# Antibody Fv substitutions against a DUF4440 domain protein

The target was a DUF4440 domain-containing protein from Bacillota.

Target sequence: MKEKILTLEKNLYKLEYISNKEWLEKIIDNNFSECGKSGYLFYKKDTIESLLECTEDRPIKIYNYEYKKIDEKTYLVHYITKSQDKIYYRTSIWINNLELKLLYHQATEFHEKIDLIEY

Starting Fv, numbered sequentially along each chain: VH: EVKLVESGGGLVQPGGSLKLSCAASGIDFSKSKMSWVRQTPEKRLEWVAYINSLSRLIYYPDTVKGRFTISRDNAKNSLYLQMSSLRSEDTAMYYCAREWFDKDTIRYDVVWGAGTTVTVSS VL: DIQMTQSPSSLSASLGGKVTITCKASQDVKKYLAWYQHKPGKGPRLLIQYTDLLQPDIPSRFTGSGSGRDYSFSISNLEPEDIAIYYCLQYYSENTFGGGTQLEIK

Computed backbone of the complex, before any changes:
Amino acid sequence: MKEKILTLEKNLYKLEYISNKEWLEKIIDNNFSECGKSGYLFYKKDTIESLLECTEDRPIKIYNYEYKKIDEKTYLVHYITKSQDKIYYRTSIWINNLELKLLYHQATEFHEKIDLIEY
Amino acid sequence: EVKLVESGGGLVQPGGSLKLSCAASGIDFSKSKMSWVRQTPEKRLEWVAYINSLSRLIYYPDTVKGRFTISRDNAKNSLYLQMSSLRSEDTAMYYCAREWFDKDTIRYDVVWGAGTTVTVSS
Amino acid sequence: DIQMTQSPSSLSASLGGKVTITCKASQDVKKYLAWYQHKPGKGPRLLIQYTDLLQPDIPSRFTGSGSGRDYSFSISNLEPEDIAIYYCLQYYSENTFGGGTQLEIK
């Protein structure tokens, strides 16, 4: 499960996957929401539409990946990404009711000094 | 200045076909979300087709699904609506619309053409 | 599909008065709710987006509010130029108009 979710998180930064509407509809929960660098809330339809307009991979590496099963169906992951001169602490919640789906994503600008370990 | 000009409307018999065109200028058409919207004689507005900038998301309501096809030619800054199996209830003024959404400010905007009339009658 | 129930279908009001139009969505539209004005011989005109965000050059006497499934639109200090059909539009999922409200001024 830990490696499966890590792979899915990586795939959400790859054009090959995010240009595929059927894959996005499958992997993102209907109740999905996110709040990222812009500071606005976005929902499943917003996120799919935005991803379907991407023309290139985002060259993002995942650092310091942490995984925790918090209940029978629910998984919490944290990781760090780097963008230009800023570091973002990211949180995702995945649920596995019948299929594994992304329920929530948060990105927060991170100011703590930390050793980055690529995953 | 954004400008949208629809053409191709006219009188057509039930069961017939018609192709509408929309010429866009004053925008980066290759990055634009485009739609066809119609106003019926009863003054109802209906969103009848949507296409994103890369043609990766296309939407039709059930009322026209299977009969209408939206397409775009980004090299010609042109939007199209191919209509087939036309019915009397498809009689309307058809508008080309360009949607803009700025996710950084939650700003939504729409630009409309003046419309082209489609009449489906025996 | 998200259905939009717009009320009332028609209104008659006096110059300088205030009117309120409502829209109810069949599900939560996350404040992705716009209000349009449509006059004969012209394309529709966007007045308000995201429930209450007024478009540039639209007078502040036009207002919107709401959340979830329930949204309202008001025009204060009615002027003769406000005679039009008004529509709500949800754009959370697959863009759906309300049925429209014809405003008359007497």

All structures and changes in binding were computed, not measured.

## 1. VL position 32

With glutamine in place of VL Tyr32, in CDR-L1, the first candidate looked like a better binder than the starting design in the prediction. Tyrosine had leaned against the target's Tyr43 and Asp46 and hydrogen-bonded to Asp46. Glutamine kept only the hydrogen bond, suggesting that this acidic site needed a donor more than a ring. Elsewhere, VH Asn52 gained a hydrogen bond to the target's Leu52 backbone. This became the current lead.

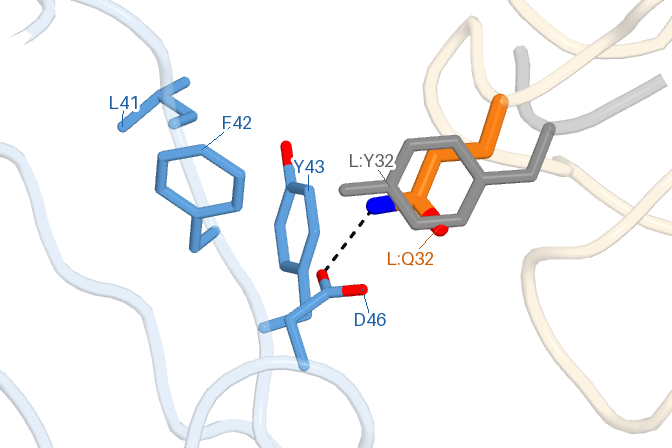
Glutamine in place of VL Tyr32 near the target's Tyr43 and Asp46, with the old side chain gray, the new one orange and target residues blue. The close-ups each come from a single predicted structure, whose polar contacts are dashed; the discussion ignores those that don't recur across predictions.

## 2. VL position 95

Glutamate in place of VL Asn95, in CDR-L3, spared predicted affinity. Asparagine had only grazed the target's Lys45, and glutamate formed no lasting contact despite its complementary charge. The lead stood.

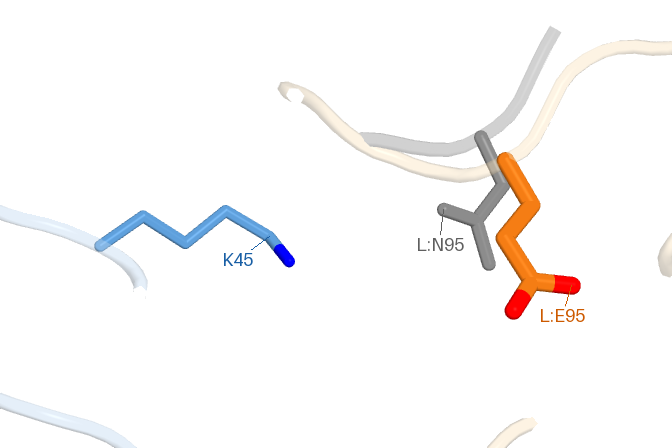
Glutamate in place of VL Asn95, near the target's Lys45.

## 3. VH positions 54 and 106, VL position 92

Isoleucine in place of VH Leu54, threonine in place of VH Ile106 and arginine in place of VL Tyr92 were predicted to leave the Fv less able to bind. Ile54 in CDR-H2 and Arg92 preserved their predecessors' contacts. In CDR-H3, the smaller, more polar Thr106 kept the target's Tyr40 but lost Ser38 and Phe42. Poorer coverage of that aromatic patch may have contributed, though no substitution was isolated. None was kept.

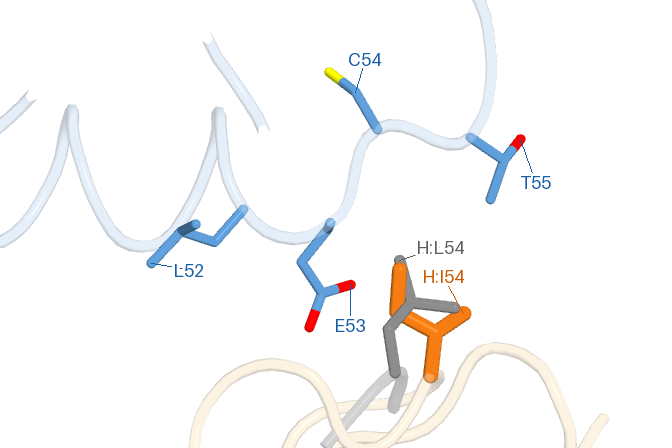
Isoleucine in place of VH Leu54, near the target's Glu53 and Thr55.

## 4. VH position 106, VL positions 92 and 94

For methionine in place of VH Ile106, phenylalanine in place of VL Tyr92 and glutamine in place of VL Glu94, computed binding was lower. Met106 lost the target's Ser38, Phe92 still met Tyr43, and Gln94 stayed marginal. VH Asn52 and Ser53 also lost hydrogen bonds to the target's Glu53. The cause could not be assigned, and the lead remained.

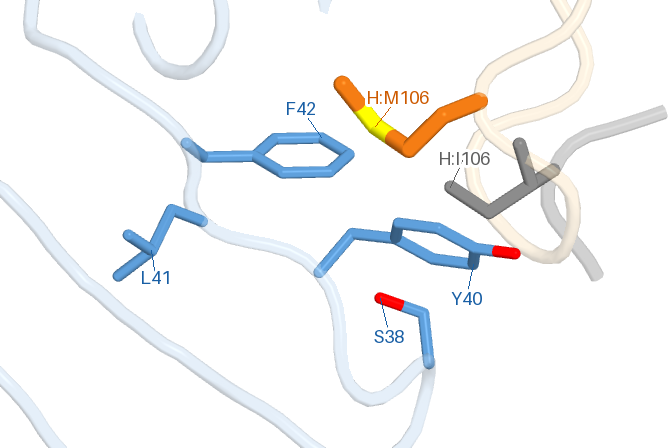
Methionine in place of VH Ile106, near the target's Ser38, Tyr40 and Phe42.

## 5. VH position 56

Alanine in place of VH Arg56, in CDR-H2, was informative because it did not move predicted binding. Arginine had rested against the target's Ser19 and Leu52 and hydrogen-bonded to the backbone of Leu52 and Cys54; alanine scarcely reached the surface. Those contacts were apparently dispensable, or offset by a new salt bridge from VH Lys33 to the target's Glu53. The lead kept arginine.

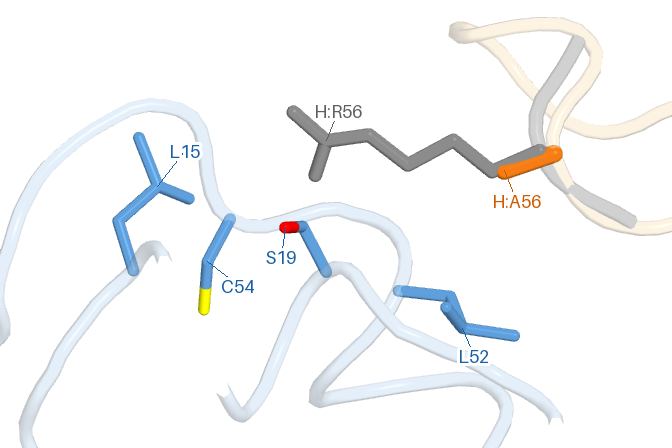
Alanine in place of VH Arg56, near the target's Ser19, Leu52 and Cys54.

## 6. VH position 106

With tyrosine in place of VH Ile106, modelled binding was about the same as for the current lead. Both side chains covered the target's Ser38, Tyr40 and Phe42, so the ring seemed to fit without adding anything. Isoleucine stayed.

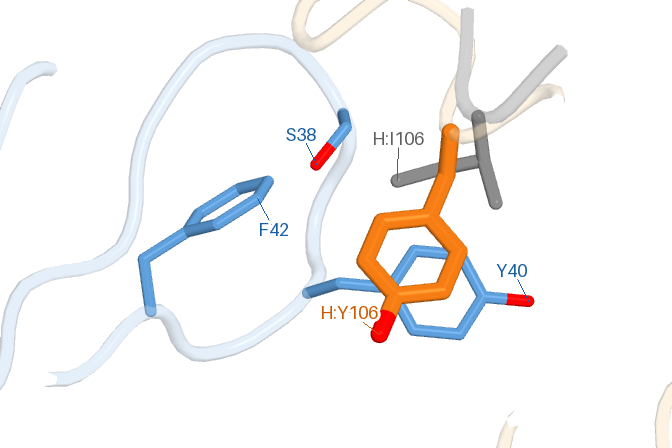
Tyrosine in place of VH Ile106, near the target's Ser38, Tyr40 and Phe42.

## 7. VH positions 101 and 104, VL position 95

The candidate with histidine in place of VH Phe101, glycine in place of VH Asp104 and serine in place of VL Asn95 looked neither better nor worse in predicted binding. His101 lost the target's Phe42, Gly104 gave up a salt bridge to Lys37, and Ser95 made no stable contact. The contacts did not explain why these CDR-H3 losses were tolerated. The lead was unchanged.

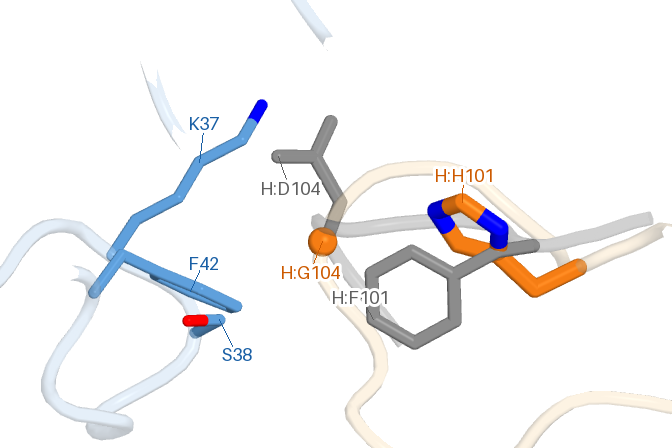
Glycine in place of VH Asp104 and histidine in place of VH Phe101, near the target's Lys37, Ser38 and Phe42.

## 8. VH position 103, VL position 91

Tryptophan in place of VH Lys103 and serine in place of VL Tyr91 together boosted predicted affinity. Lys103, in CDR-H3, had touched the target's Phe42 and formed a salt bridge with Glu34. Tryptophan lost that bridge but spread across Phe42 and the helical Asp46, Glu49 and Ser50, and hydrogen-bonded to Glu53. Its broad ring and NH donor plausibly suited this partly aromatic, partly acidic surface.

VH Lys33 also gained salt bridges to the target's Glu49 and Glu53, and VH Tyr50 a hydrogen bond to Glu49. Ser91 preserved a backbone hydrogen bond to the target's Lys45. Neither substitution was tested alone, and both entered the lead.

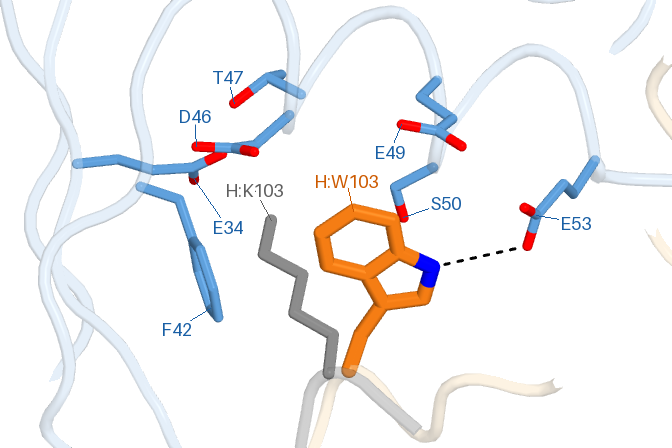
Tryptophan in place of VH Lys103, near the target's Phe42, Asp46, Glu49, Ser50 and Glu53.

## 9. VH positions 54 and 104, VL position 32

Valine in place of VH Leu54, serine in place of VH Asp104 and leucine in place of VL Gln32 were expected to leave the Fv far less able to bind. The Fv could not be placed reliably on the target, so its new contacts were unknown. Leucine cannot supply glutamine's hydrogen bond to the target's Asp46, a possible cause, but the other substitutions may have mattered too. All were discarded.

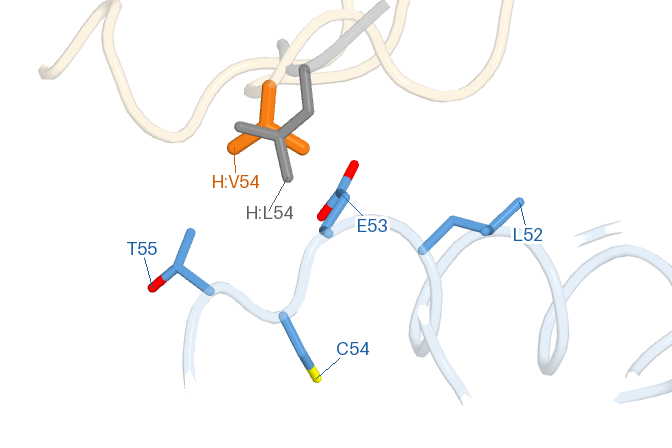
Valine in place of VH Leu54, with the target's Glu53 and Thr55.

## 10. VH position 107, VL positions 53 and 93

For tyrosine in place of VH Arg107, isoleucine in place of VL Leu53 and glycine in place of VL Ser93, predicted binding was higher. In CDR-L2, leucine had only brushed the target's Tyr40, whereas isoleucine settled against it, perhaps because its branching fitted the ring better. Position 107 stayed off the target, position 93 stayed marginal, and VH Ile106 lost the target's Phe42. The credit could not be divided, and all three were carried forward.

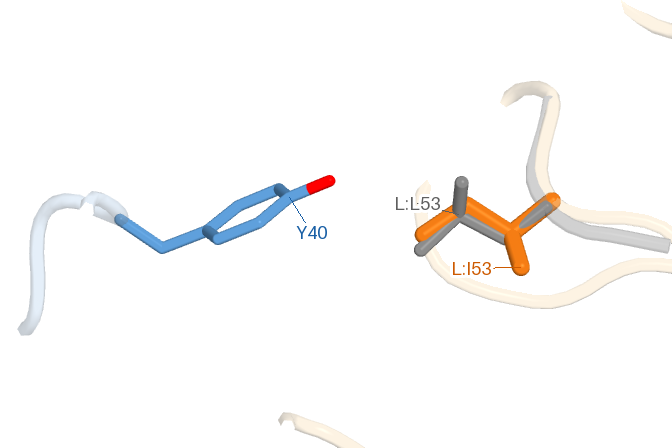
Isoleucine in place of VL Leu53, near the target's Tyr40.

## 11. VL position 31

Arginine in place of VL Lys31, in CDR-L1, was worth noting for leaving computed binding unmoved. The charge was conserved, and neither residue held a contact with the target. The lead kept lysine.

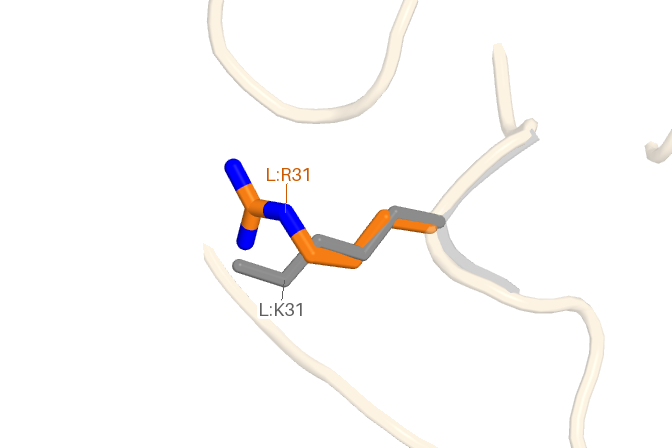
Arginine in place of VL Lys31, with no target residue close enough to draw.

## 12. VH position 104, VL positions 50 and 94

With glutamate in place of VH Asp104, leucine in place of VL Tyr50 and isoleucine in place of VL Glu94, predicted binding roughly matched the current lead's. Glu104 touched the target's Lys37 without the salt bridge, Leu50 lost Tyr40, and Ile94 remained peripheral. A new contact between VH Tyr59 and the target's Lys45 may have compensated. None was adopted.

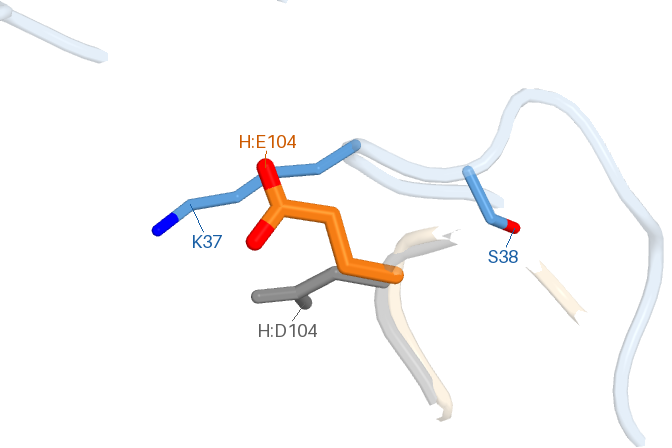
Glutamate in place of VH Asp104, near the target's Lys37 and Ser38.

## 13. VH position 56, VL position 92

With asparagine in place of both VH Arg56 and VL Tyr92, the model suggested a worse binder than the current lead. Asn56 retained the hydrogen bond to the target's Leu52 backbone but lost Ser19 and Cys54. Asn92, in CDR-L3, lost the target's Tyr43. Since alanine had been tolerated at VH 56, losing Tyr92 seemed the likelier cause. The lead stood.

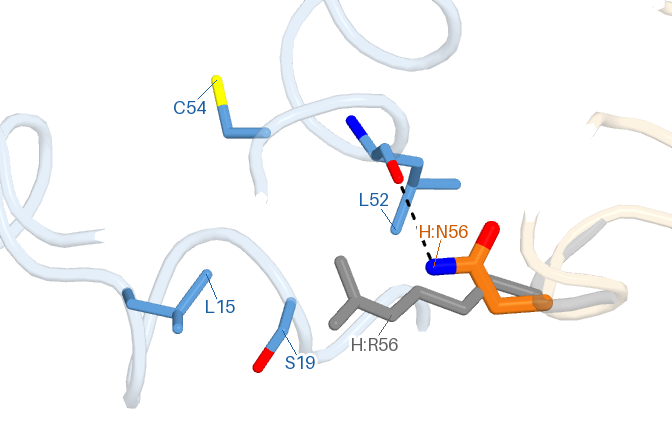
Asparagine in place of VH Arg56, near the target's Ser19, Leu52 and Cys54.

## 14. VL position 53

Tyrosine in place of VL Ile53 compromised predicted affinity. Isoleucine's contact with the target's Tyr40 disappeared, and small gains elsewhere did not make up for it. The site appeared to suit a compact aliphatic side chain better than a long ring, and isoleucine stayed.

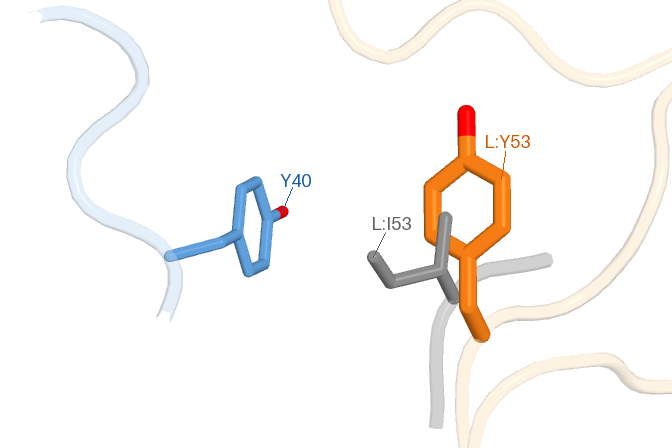
Tyrosine in place of VL Ile53, with the target's Tyr40.

## 15. VH positions 57, 101 and 104

Threonine in place of VH Leu57, tyrosine in place of VH Phe101 and glutamate in place of VH Asp104 were predicted to leave the Fv much less able to bind. Leu57, in CDR-H2, had nestled among the target's Lys21, Glu49 and Leu52, which the shorter threonine hardly reached. Tyr101 loosened from the target's Phe42, and Glu104 from Lys37. Earlier candidates had tolerated changes at 101 and 104, making Leu57's loss the main suspect. None was retained.

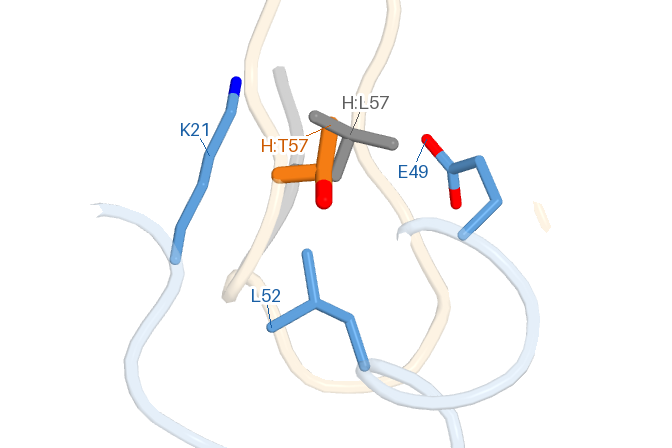
Threonine in place of VH Leu57, near the target's Lys21, Glu49 and Leu52.

## 16. VH positions 56 and 108, VL position 31

For lysine in place of VH Arg56, arginine in place of VH Tyr108 and arginine in place of VL Lys31, modelled binding was higher. Lys56 gave up arginine's backbone hydrogen bonds and only skimmed the target, while positions 108 and 31 stayed out of steady contact. The contacts therefore did not explain the gain, and Arg31 alone had been neutral. All three were kept.

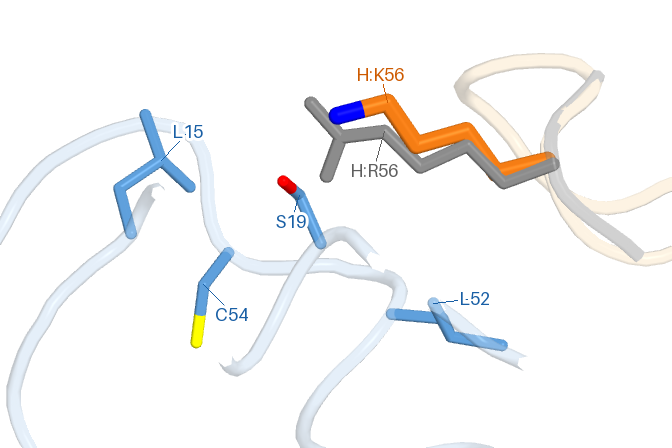
Lysine in place of VH Arg56, near the target's Ser19, Leu52 and Cys54.

## What the predictions favored

Candidate 16 was the best overall, with a confidently modelled interface and far better predicted binding than the start.

Final Fv: VH: EVKLVESGGGLVQPGGSLKLSCAASGIDFSKSKMSWVRQTPEKRLEWVAYINSLSKLIYYPDTVKGRFTISRDNAKNSLYLQMSSLRSEDTAMYYCAREWFDWDTIYRDVVWGAGTTVTVSS VL: DIQMTQSPSSLSASLGGKVTITCKASQDVKRQLAWYQHKPGKGPRLLIQYTDILQPDIPSRFTGSGSGRDYSFSISNLEPEDIAIYYCLQSYGENTFGGGTQLEIK

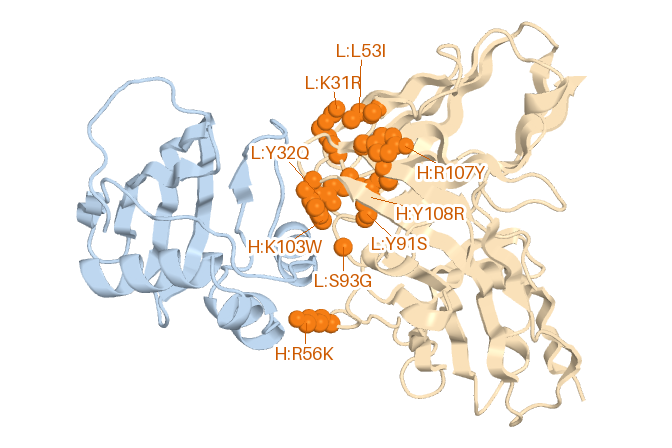
The final complex, with the target pale blue, the Fv pale orange and side chains that differ from the start as orange spheres.

Along the target's acidic helix, the predictions favored hydrogen-bond donors and a positive charge: VL Gln32 at Asp46, VH Tyr50 at Glu49, and VH Lys33 at Glu49 and Glu53. VH Trp103 spanned that helix and the target's Phe42, while VH Leu57 supplied nonpolar bulk beside Leu52. The target's aromatic loop was best served by VL Ile53 and VH Ile106 at Tyr40, and VL Tyr92 at Tyr43. VH Arg56's contacts and VH Asp104's salt bridge appeared expendable.

The clearest substitution to avoid was tyrosine at VL 53. On evidence from combined substitutions only, the predictions also argued against shortening VH Leu57, making VL 32 nonpolar or replacing VL Tyr92.